The target is the bacterial transcription antitermination protein NusB: MTARNKARAAARLAAVQALYQHDMEATPQASLLDEFHRHRLGMEIDEDQYAKAETAFFDDVVKGVIARRDEIDEILTGKLAEGWSLARLDKTMLQILRCGAWELMARADVPTGAAISEYVDVAHAFFEAREAKFVNGVLDSVAKAVR

The starting design is a 65-residue minibinder: MSKEEIARRVFRRAYKLLVKTGNFKYVRRYFIFSNKMQEAILDGEISIEEFDKKLDDKVEELESQ

In silico complex, binder last:
Amino acid sequence: MTARNKARAAARLAAVQALYQHDMEATPQASLLDEFHRHRLGMEIDEDQYAKAETAFFDDVVKGVIARRDEIDEILTGKLAEGWSLARLDKTMLQILRCGAWELMARADVPTGAAISEYVDVAHAFFEAREAKFVNGVLDSVAKAVR
Amino acid sequence: MSKEEIARRVFRRAYKLLVKTGNFKYVRRYFIFSNKMQEAILDGEISIEEFDKKLDDKVEELESQ
Repeated sequence: MTARNKARAAARLAAVQALYQHDMEATPQASLLDEFHRHRLGMEIDEDQYAKAETAFFDDVVKGVIARRDEIDEILTGKLAEGWSLARLDKTMLQILRCGAWELMARADVPTGAAISEYVDVAHAFFEAREAKFVNGVLDSVAKAVR
Repeated sequence: MSKEEIARRVFRRAYKLLVKTGNFKYVRRYFIFSNKMQEAILDGEISIEEFDKKLDDKVEELESQ
């Protein structure tokens, strides 16, 4: 994995965390981004300029999910089994699915398989293999609808 | 120490670990350990200095894989 790919992976992890905090605390978007820039995305990673550029990627994901949340949630709800709702999902799982769906919808420059694989990887930071497989299945269904 | 400051200290290390290793399973092992340390500091069982040291040691352990 390249250093840029690692920085972008870390940006995705941070976006999931930020959106979790946003849901749980109702933090205004500007304050949320400022908190993460100052305190959560860490210090300057030496002279690594791609880490700074992936801060912009982090912002894009967080802003994009918040701006299109109703649209994203409607798409995700349509991919759950009958009788299930987003409210019944683990809160972190919900944010992973939201970020993944947004990236599939908004980032045509990211190949479908890569976008799905990246969020399956994020799921491994929080869950076991069964949950990671669930993320894969849901995002694959989203991709078929939006790609 | 506030829950917010504890969360900052935990997440900064997870972020750095992922940037350095690219290994999400190391991040999971780190979160499992850090959750125990968060309980310990909130219960008053360890100081902030011990908390930081234990988190630093865990990151170093995982990075050395």

The site is mostly helical. Binder helix 1 lies along a nonpolar strip formed by NusB's Ala9, Ala10, Leu13 and Ala14, and extends toward its Glu25, Glu35 and His39. Binder helix 2 covers the target stretch from Asp121 to Glu128. All structures and binding changes here are computational predictions, not observations.

Each round mutates the parent sequence, meaning the best binder so far. Mutations come in pairs, so explanations are inferences.

In round 1, with F11V and L18E, predicted binding suffers badly. In the parent, Phe11 rests against target Leu13, Ala14, Gln17 and Arg40, and Leu18 against target Ala9, Ala10 and Leu13. The variant cannot be placed reliably. Shrinking one hydrophobic residue and charging the other probably leaves the nonpolar strip poorly covered.

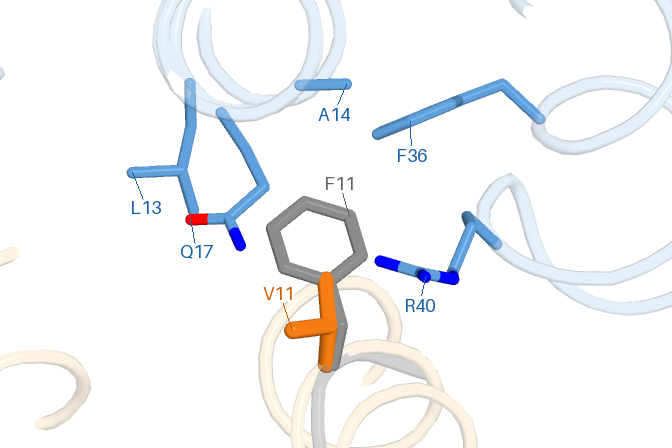
F11V overlaid on the parent's pose near target Leu13, Ala14 and Gln17, with the old side chain gray, the new one orange and target residues blue. The close-ups each come from a single predicted structure, whose polar contacts are dashed; the text follows the consensus of the predictions, so the two can differ.

Round 2, F24R with R28E, is classed as strongly affinity-reducing in the prediction. Binder Phe24 had covered target Ala9, Asp121, Val122, His124 and Ala125, while binder Arg28 formed a salt bridge with target Glu128. No dependable pose emerges, and the charge reversal plausibly turns that attraction into repulsion.

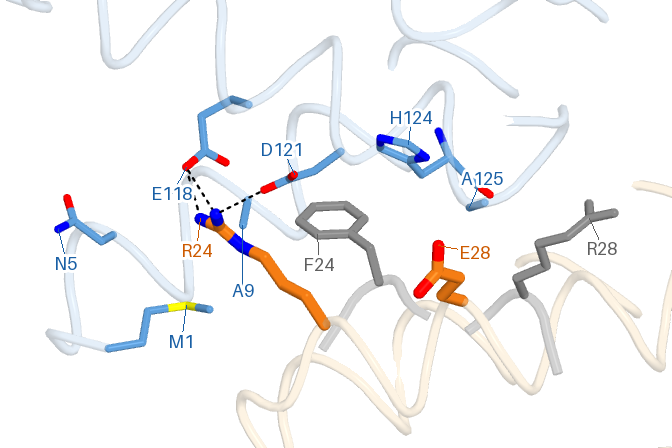
F24R and R28E beside target Ala9, Asp121, His124 and Ala125.

Carrying Y15I and T21W in round 3, the binder is probably far weaker than the parent sequence. The parent's Tyr15 contacts target Ala10, Ala14 and Leu41, and its Thr21 only grazes target Lys6. Without a trustworthy pose, a poorly fitting beta-branched isoleucine and an oversized tryptophan are both suspects.

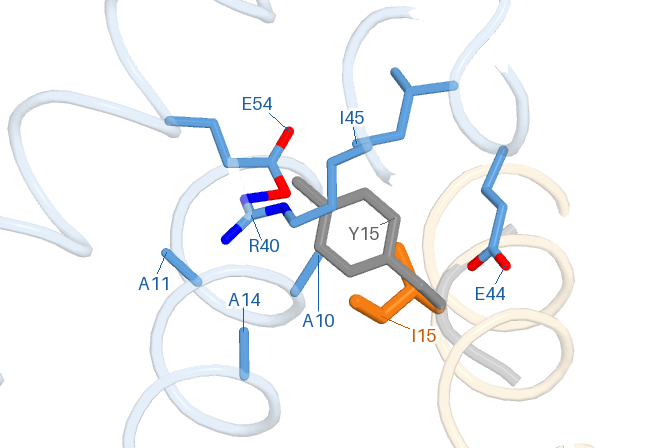
Y15I with target Ala10, Ala14 and Arg40.

Once R8Y and G22T are made in round 4, the modelled interaction is severely undermined. Tyrosine cannot reproduce binder Arg8's salt bridge to target Glu35, and threonine may strain the binder loop where Gly22 sits. The model gives no firm placement for checking either idea.

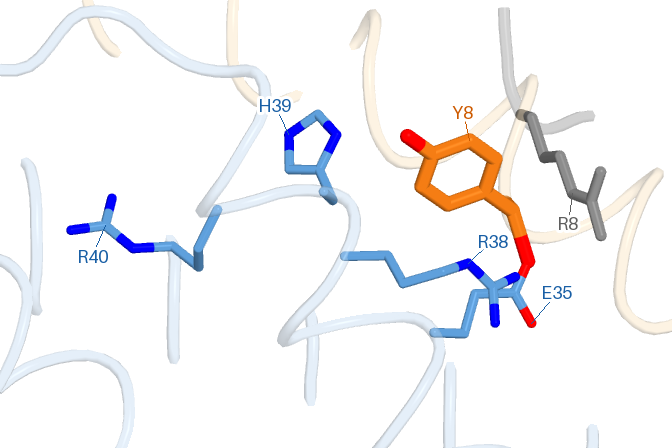
R8Y near target Glu35, His39 and Arg40.

In round 5, V10M with Y15F is likely a large setback. Binder position 10 makes no lasting target contact either way. Without its hydroxyl, the ring at 15 keeps target Ala10 and Ala14, leaves Leu41, and gains neighbours including Phe36, His39 and Met43. These contacts do not explain the drop.

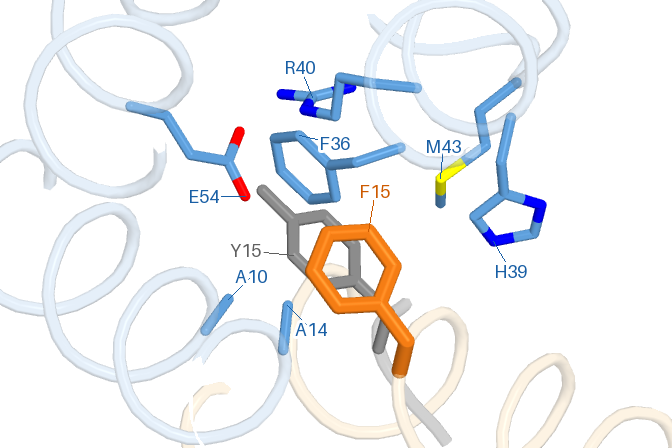
Y15F among target Ala10, Ala14, Phe36 and Met43.

With E4R and Y15L in round 6, predicted binding improves. Binder Glu4, early in helix 1, sat near the like charges of target Glu25 and Glu35, and arginine now forms salt bridges with both. Binder Leu15 keeps target Ala10 and Ala14 and trades Leu41 for Leu13 and Phe36. Charge matching and aliphatic fit could each contribute, and both mutations enter the parent sequence.

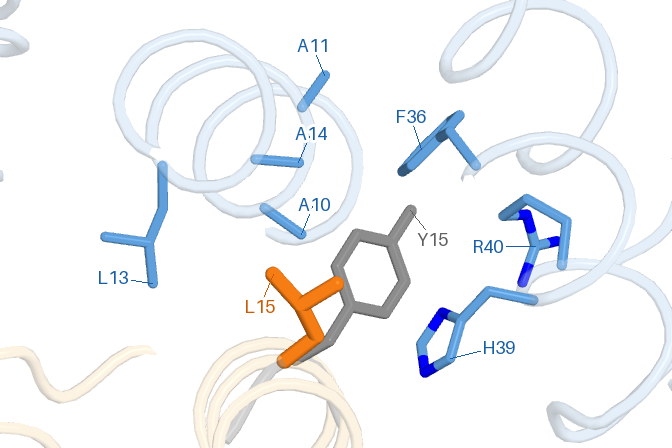
Y15L with target Ala10, Leu13, Ala14 and Phe36.

Round 7, R12Q with F24H, is predicted to be affinity-enhancing. Binder Gln12 leans on target His39, as the arginine did. At 24, phenylalanine touched target Ala9, Asp121 and Val122, whereas histidine touches Asp121 and Ala125. A smaller, polar ring may be a better neighbour for the aspartate. Both mutations carry forward.

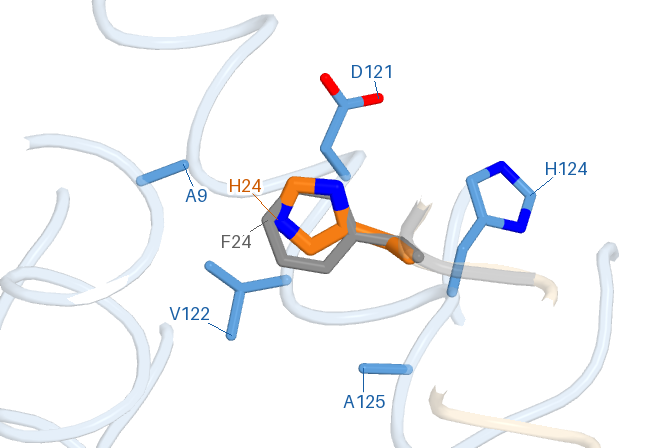
F24H beside target Asp121, Val122 and Ala125.

With F11L and R29Q in round 8, the design probably binds much like the parent sequence, which stays in place. Binder Leu11 gives up target Leu13 and Ala14, keeps Gln17, and picks up Phe36 and Arg40, perhaps an even trade. Binder position 29 stays off the interface.

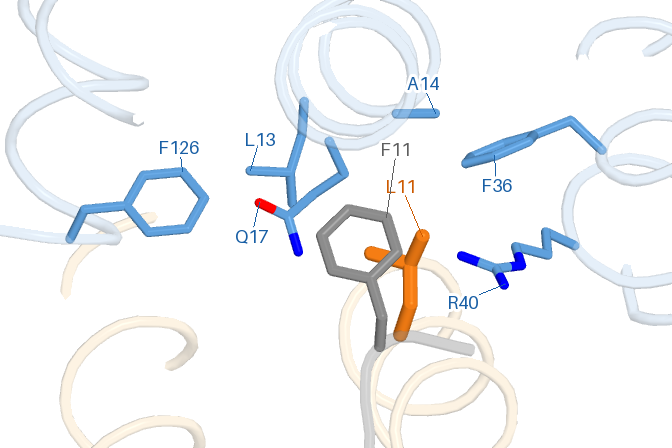
F11L near target Gln17, Phe36 and Arg40.

Once L18W and V27Y are made in round 9, the computed interaction is greatly weakened. The parent's Leu18 sits on the alanine-rich strip and its Val27 on target Ala125. No convincing pose remains, possibly because helices lying against alanines leave little room for large rings.

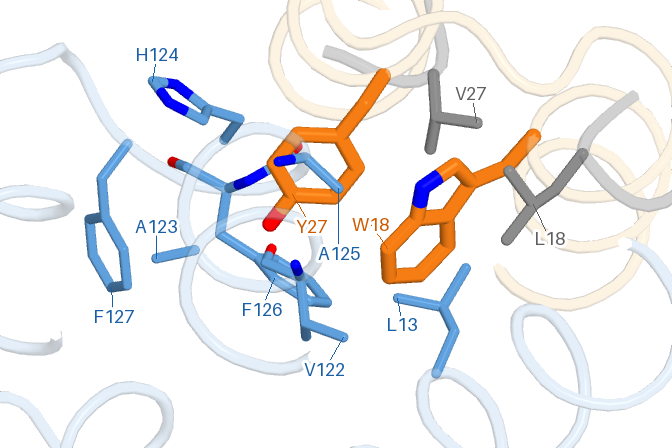
L18W and V27Y overlaid on the parent's pose, with target Leu13, Val122 and Ala125.

Round 10's K16F with R28N is likely a setback. Binder position 16 loses its faint touch on target Met43. Binder Asn28 hydrogen-bonds to the backbone of target His124, Ala125 and Phe127, but lacks arginine's salt bridge to Glu128 and its packing against Phe126 and Phe127. The new bonds may not repay those losses.

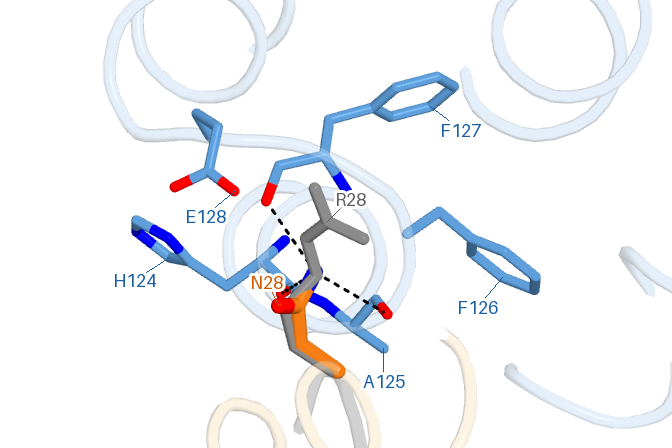
R28N alongside target His124 through Glu128.

As for F11L and E63I in round 11, predicted binding improves, and both join the parent sequence. Binder Leu11 again leaves target Leu13 and Ala14, contacting Gln17 and Phe36, while binder Leu15 gains target Leu41. Position 63, in binder helix 3, has no stable target contact before or after. Since F11L with R29Q was neutral, leucine alone cannot take the credit, and the contacts leave the gain unexplained.

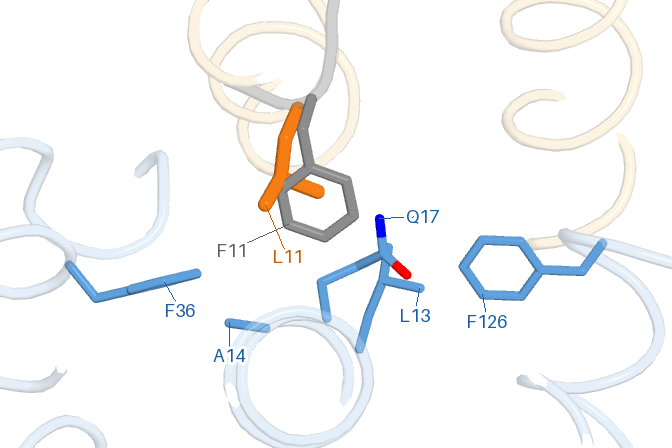
F11L with target Leu13, Ala14, Gln17 and Phe36.

The model classes round 12, K16E with L18F, as sharply affinity-reducing. In the current parent, Lys16 forms a salt bridge with target Glu44, which a glutamate would be expected to repel. Phenylalanine at 18 may also crowd target Ala9, Ala10 and Leu13, though the variant's pose is too uncertain to tell.

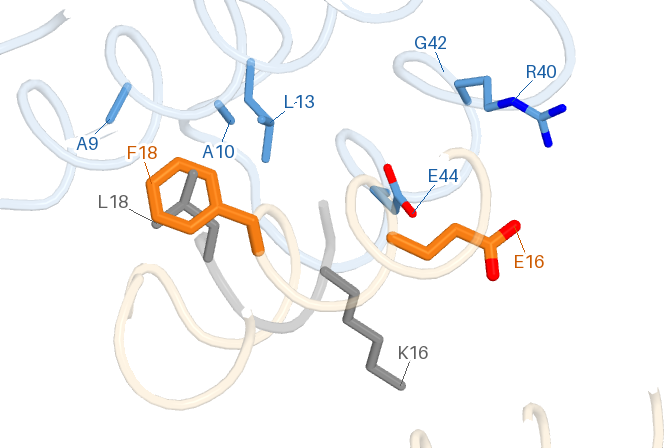
L18F and K16E near target Ala9, Ala10, Leu13 and Glu44.

Carrying R4L and H24F in round 13, the binder is probably weaker than the parent sequence. Its Leu4 touches target Gln21 and Glu35 but forfeits the salt bridges. Its restored Phe24 keeps target Asp121 and Val122 and exchanges Ala125 for Ala9 and His124. The loss fits the readings of rounds 6 and 7 without separating them.

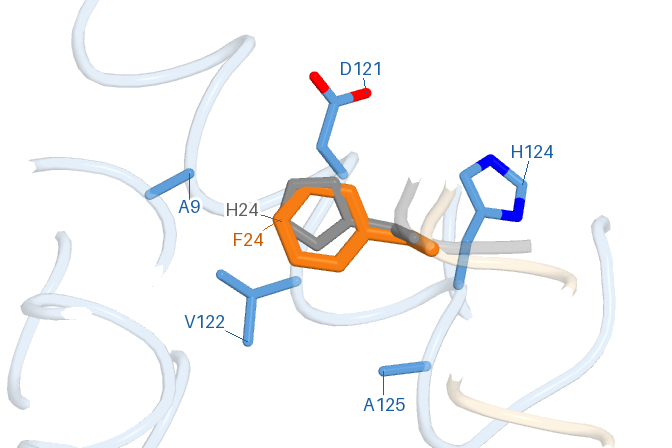
H24F beside target Ala9, Asp121, Val122 and His124.

After K16H and L18Y in round 14, the predicted interaction is badly undermined, with no reliable pose. Mostly neutral histidine is a poor substitute for lysine opposite target Glu44. Every aromatic tried at binder position 18 has now fared badly, suggesting a size limit, although each came with another mutation.

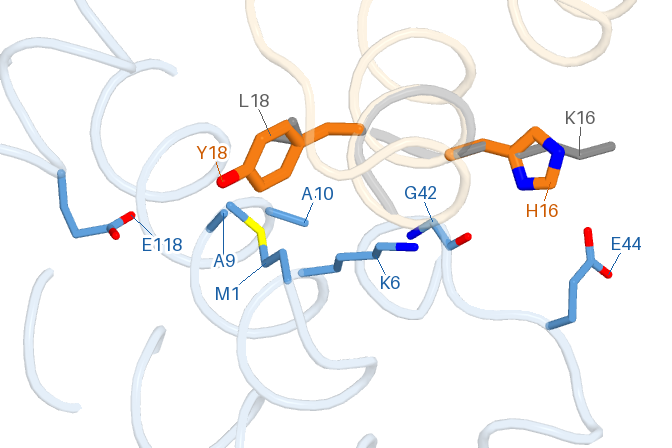
L18Y and K16H overlaid on the parent's pose, with target Ala9, Ala10 and Glu44.

In round 15, L15Q with F31L is likely a major setback. Binder Leu15 reached target Ala10, Leu13, Ala14 and Leu41, and glutamine retains only Ala10. Binder position 31 still meets target Phe126, so a polar amide on the nonpolar strip is the likelier cause.

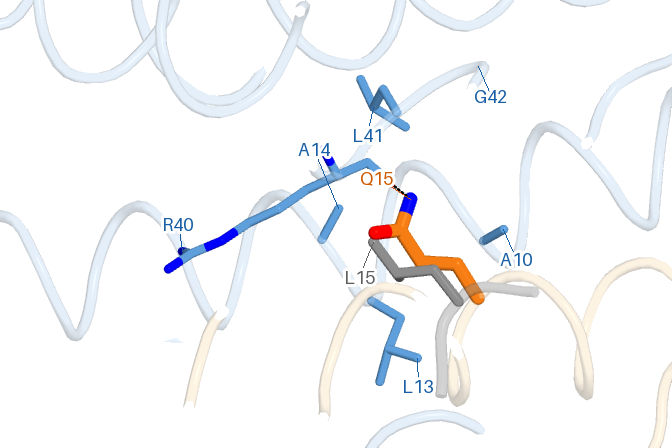
L15Q with target Ala10, Leu13, Ala14 and Leu41.

With R4L and H24Y in round 16, modelled binding suffers heavily. Binder position 4 again loses its salt bridges. Binder Tyr24 keeps histidine's contacts and adds target His124, while binder Arg28 loses its hydrogen bond to the backbone of target Phe126. Round 13 shared R4L and lost less, so tyrosine appears less suitable than phenylalanine here.

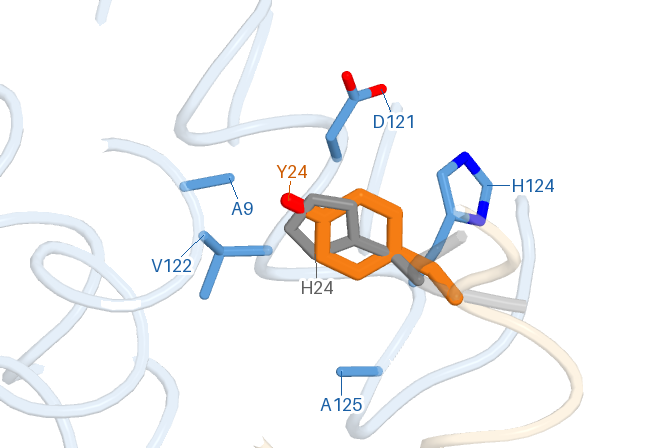
H24Y near target Asp121, Val122, His124 and Ala125.

Round 17, V19Q with R28W, is computed to be strongly affinity-reducing. The parent's Val19 lies against target loop residues Gly42 and Met43, and its Arg28 pairs with target Glu128. The variant has no credible placement, but as in rounds 2 and 10, losing that arginine is a plausible cost.

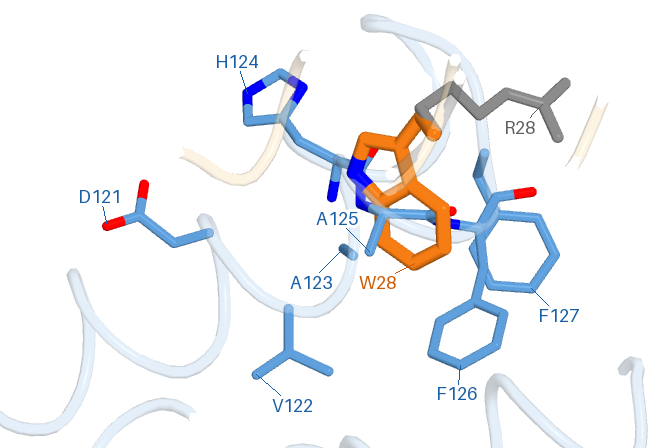
R28W overlaid on the parent's pose, beside target His124 through Phe127.

Carrying V19Y and G22W in round 18, the design probably binds far more weakly than the parent sequence. Binder Tyr19 leaves target Gly42 and Met43 for Lys6 and Ile45. Binder Trp22 lies on target Met1, Lys6 and Ala9, where glycine made almost no contact. The added contact may be outweighed by losing a flexible loop glycine.

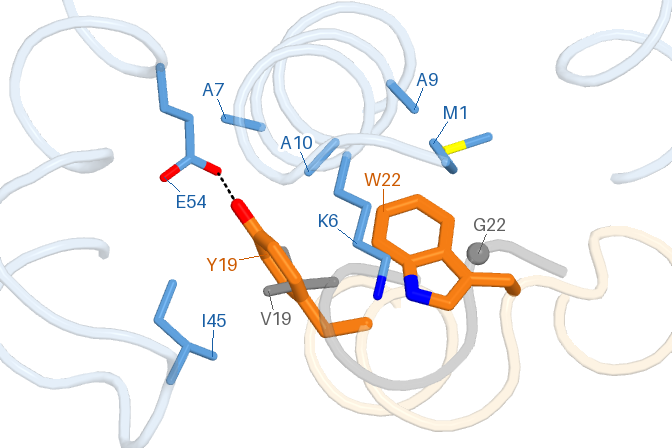
V19Y and G22W with target Met1, Lys6, Ala9 and Ile45.

Once R8T and F31W are made in round 19, the expected interaction is greatly undermined. Binder Thr8 keeps target His39 and adds a hydrogen bond to Arg40, and binder Trp31 keeps target Phe126 and adds Gln17. Binder Leu15 loses target Leu41, but the contacts hardly account for so large a drop.

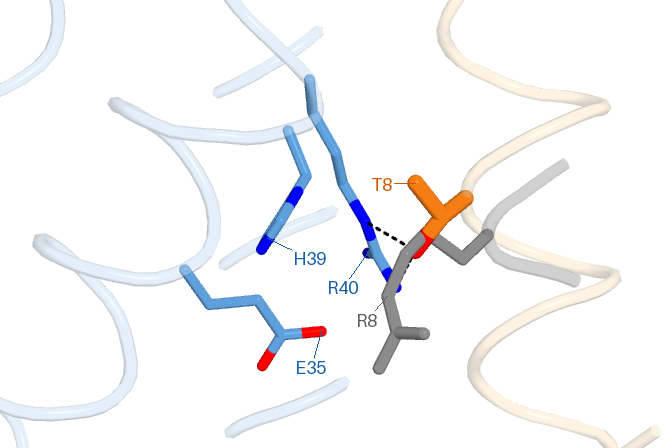
R8T near target Glu35, His39 and Arg40.

The best design is therefore the one from round 11. It carries E4R, F11L, R12Q, Y15L, F24H and E63I, and is predicted to bind far better than the start: MSKREIARRVLQRALKLLVKTGNHKYVRRYFIFSNKMQEAILDGEISIEEFDKKLDDKVEELISQ

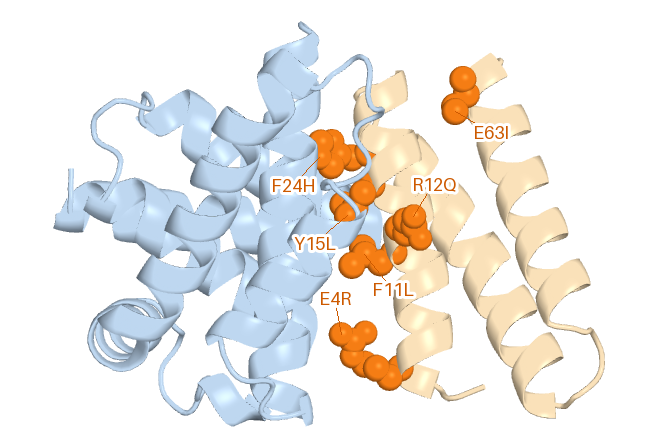
The final complex, with NusB pale blue, the binder pale orange and side chains that differ from the start as orange spheres.

Against NusB, the predictions favor medium-sized aliphatic side chains along binder helix 1: Leu15 and Leu18 on the alanine-rich strip, and Val19 against the target loop. Binder position 11 accepts leucine or phenylalanine. Around that core they favor positive charges, with binder Arg4 facing target Glu25 and Glu35, binder Lys16 facing target Glu44, and binder Arg28 facing target Glu128.

On binder helix 2, the favored combination is His24 beside target Asp121, a compact Val27 on target Ala125, and Phe31 on target Phe126. The predictions disfavor pairs that put aromatics or a charge at binder position 18, put glutamine at 15, replace its Gly22, or remove its salt-bridging residues. Larger side chains that touch more of this target often came with worse predicted binding.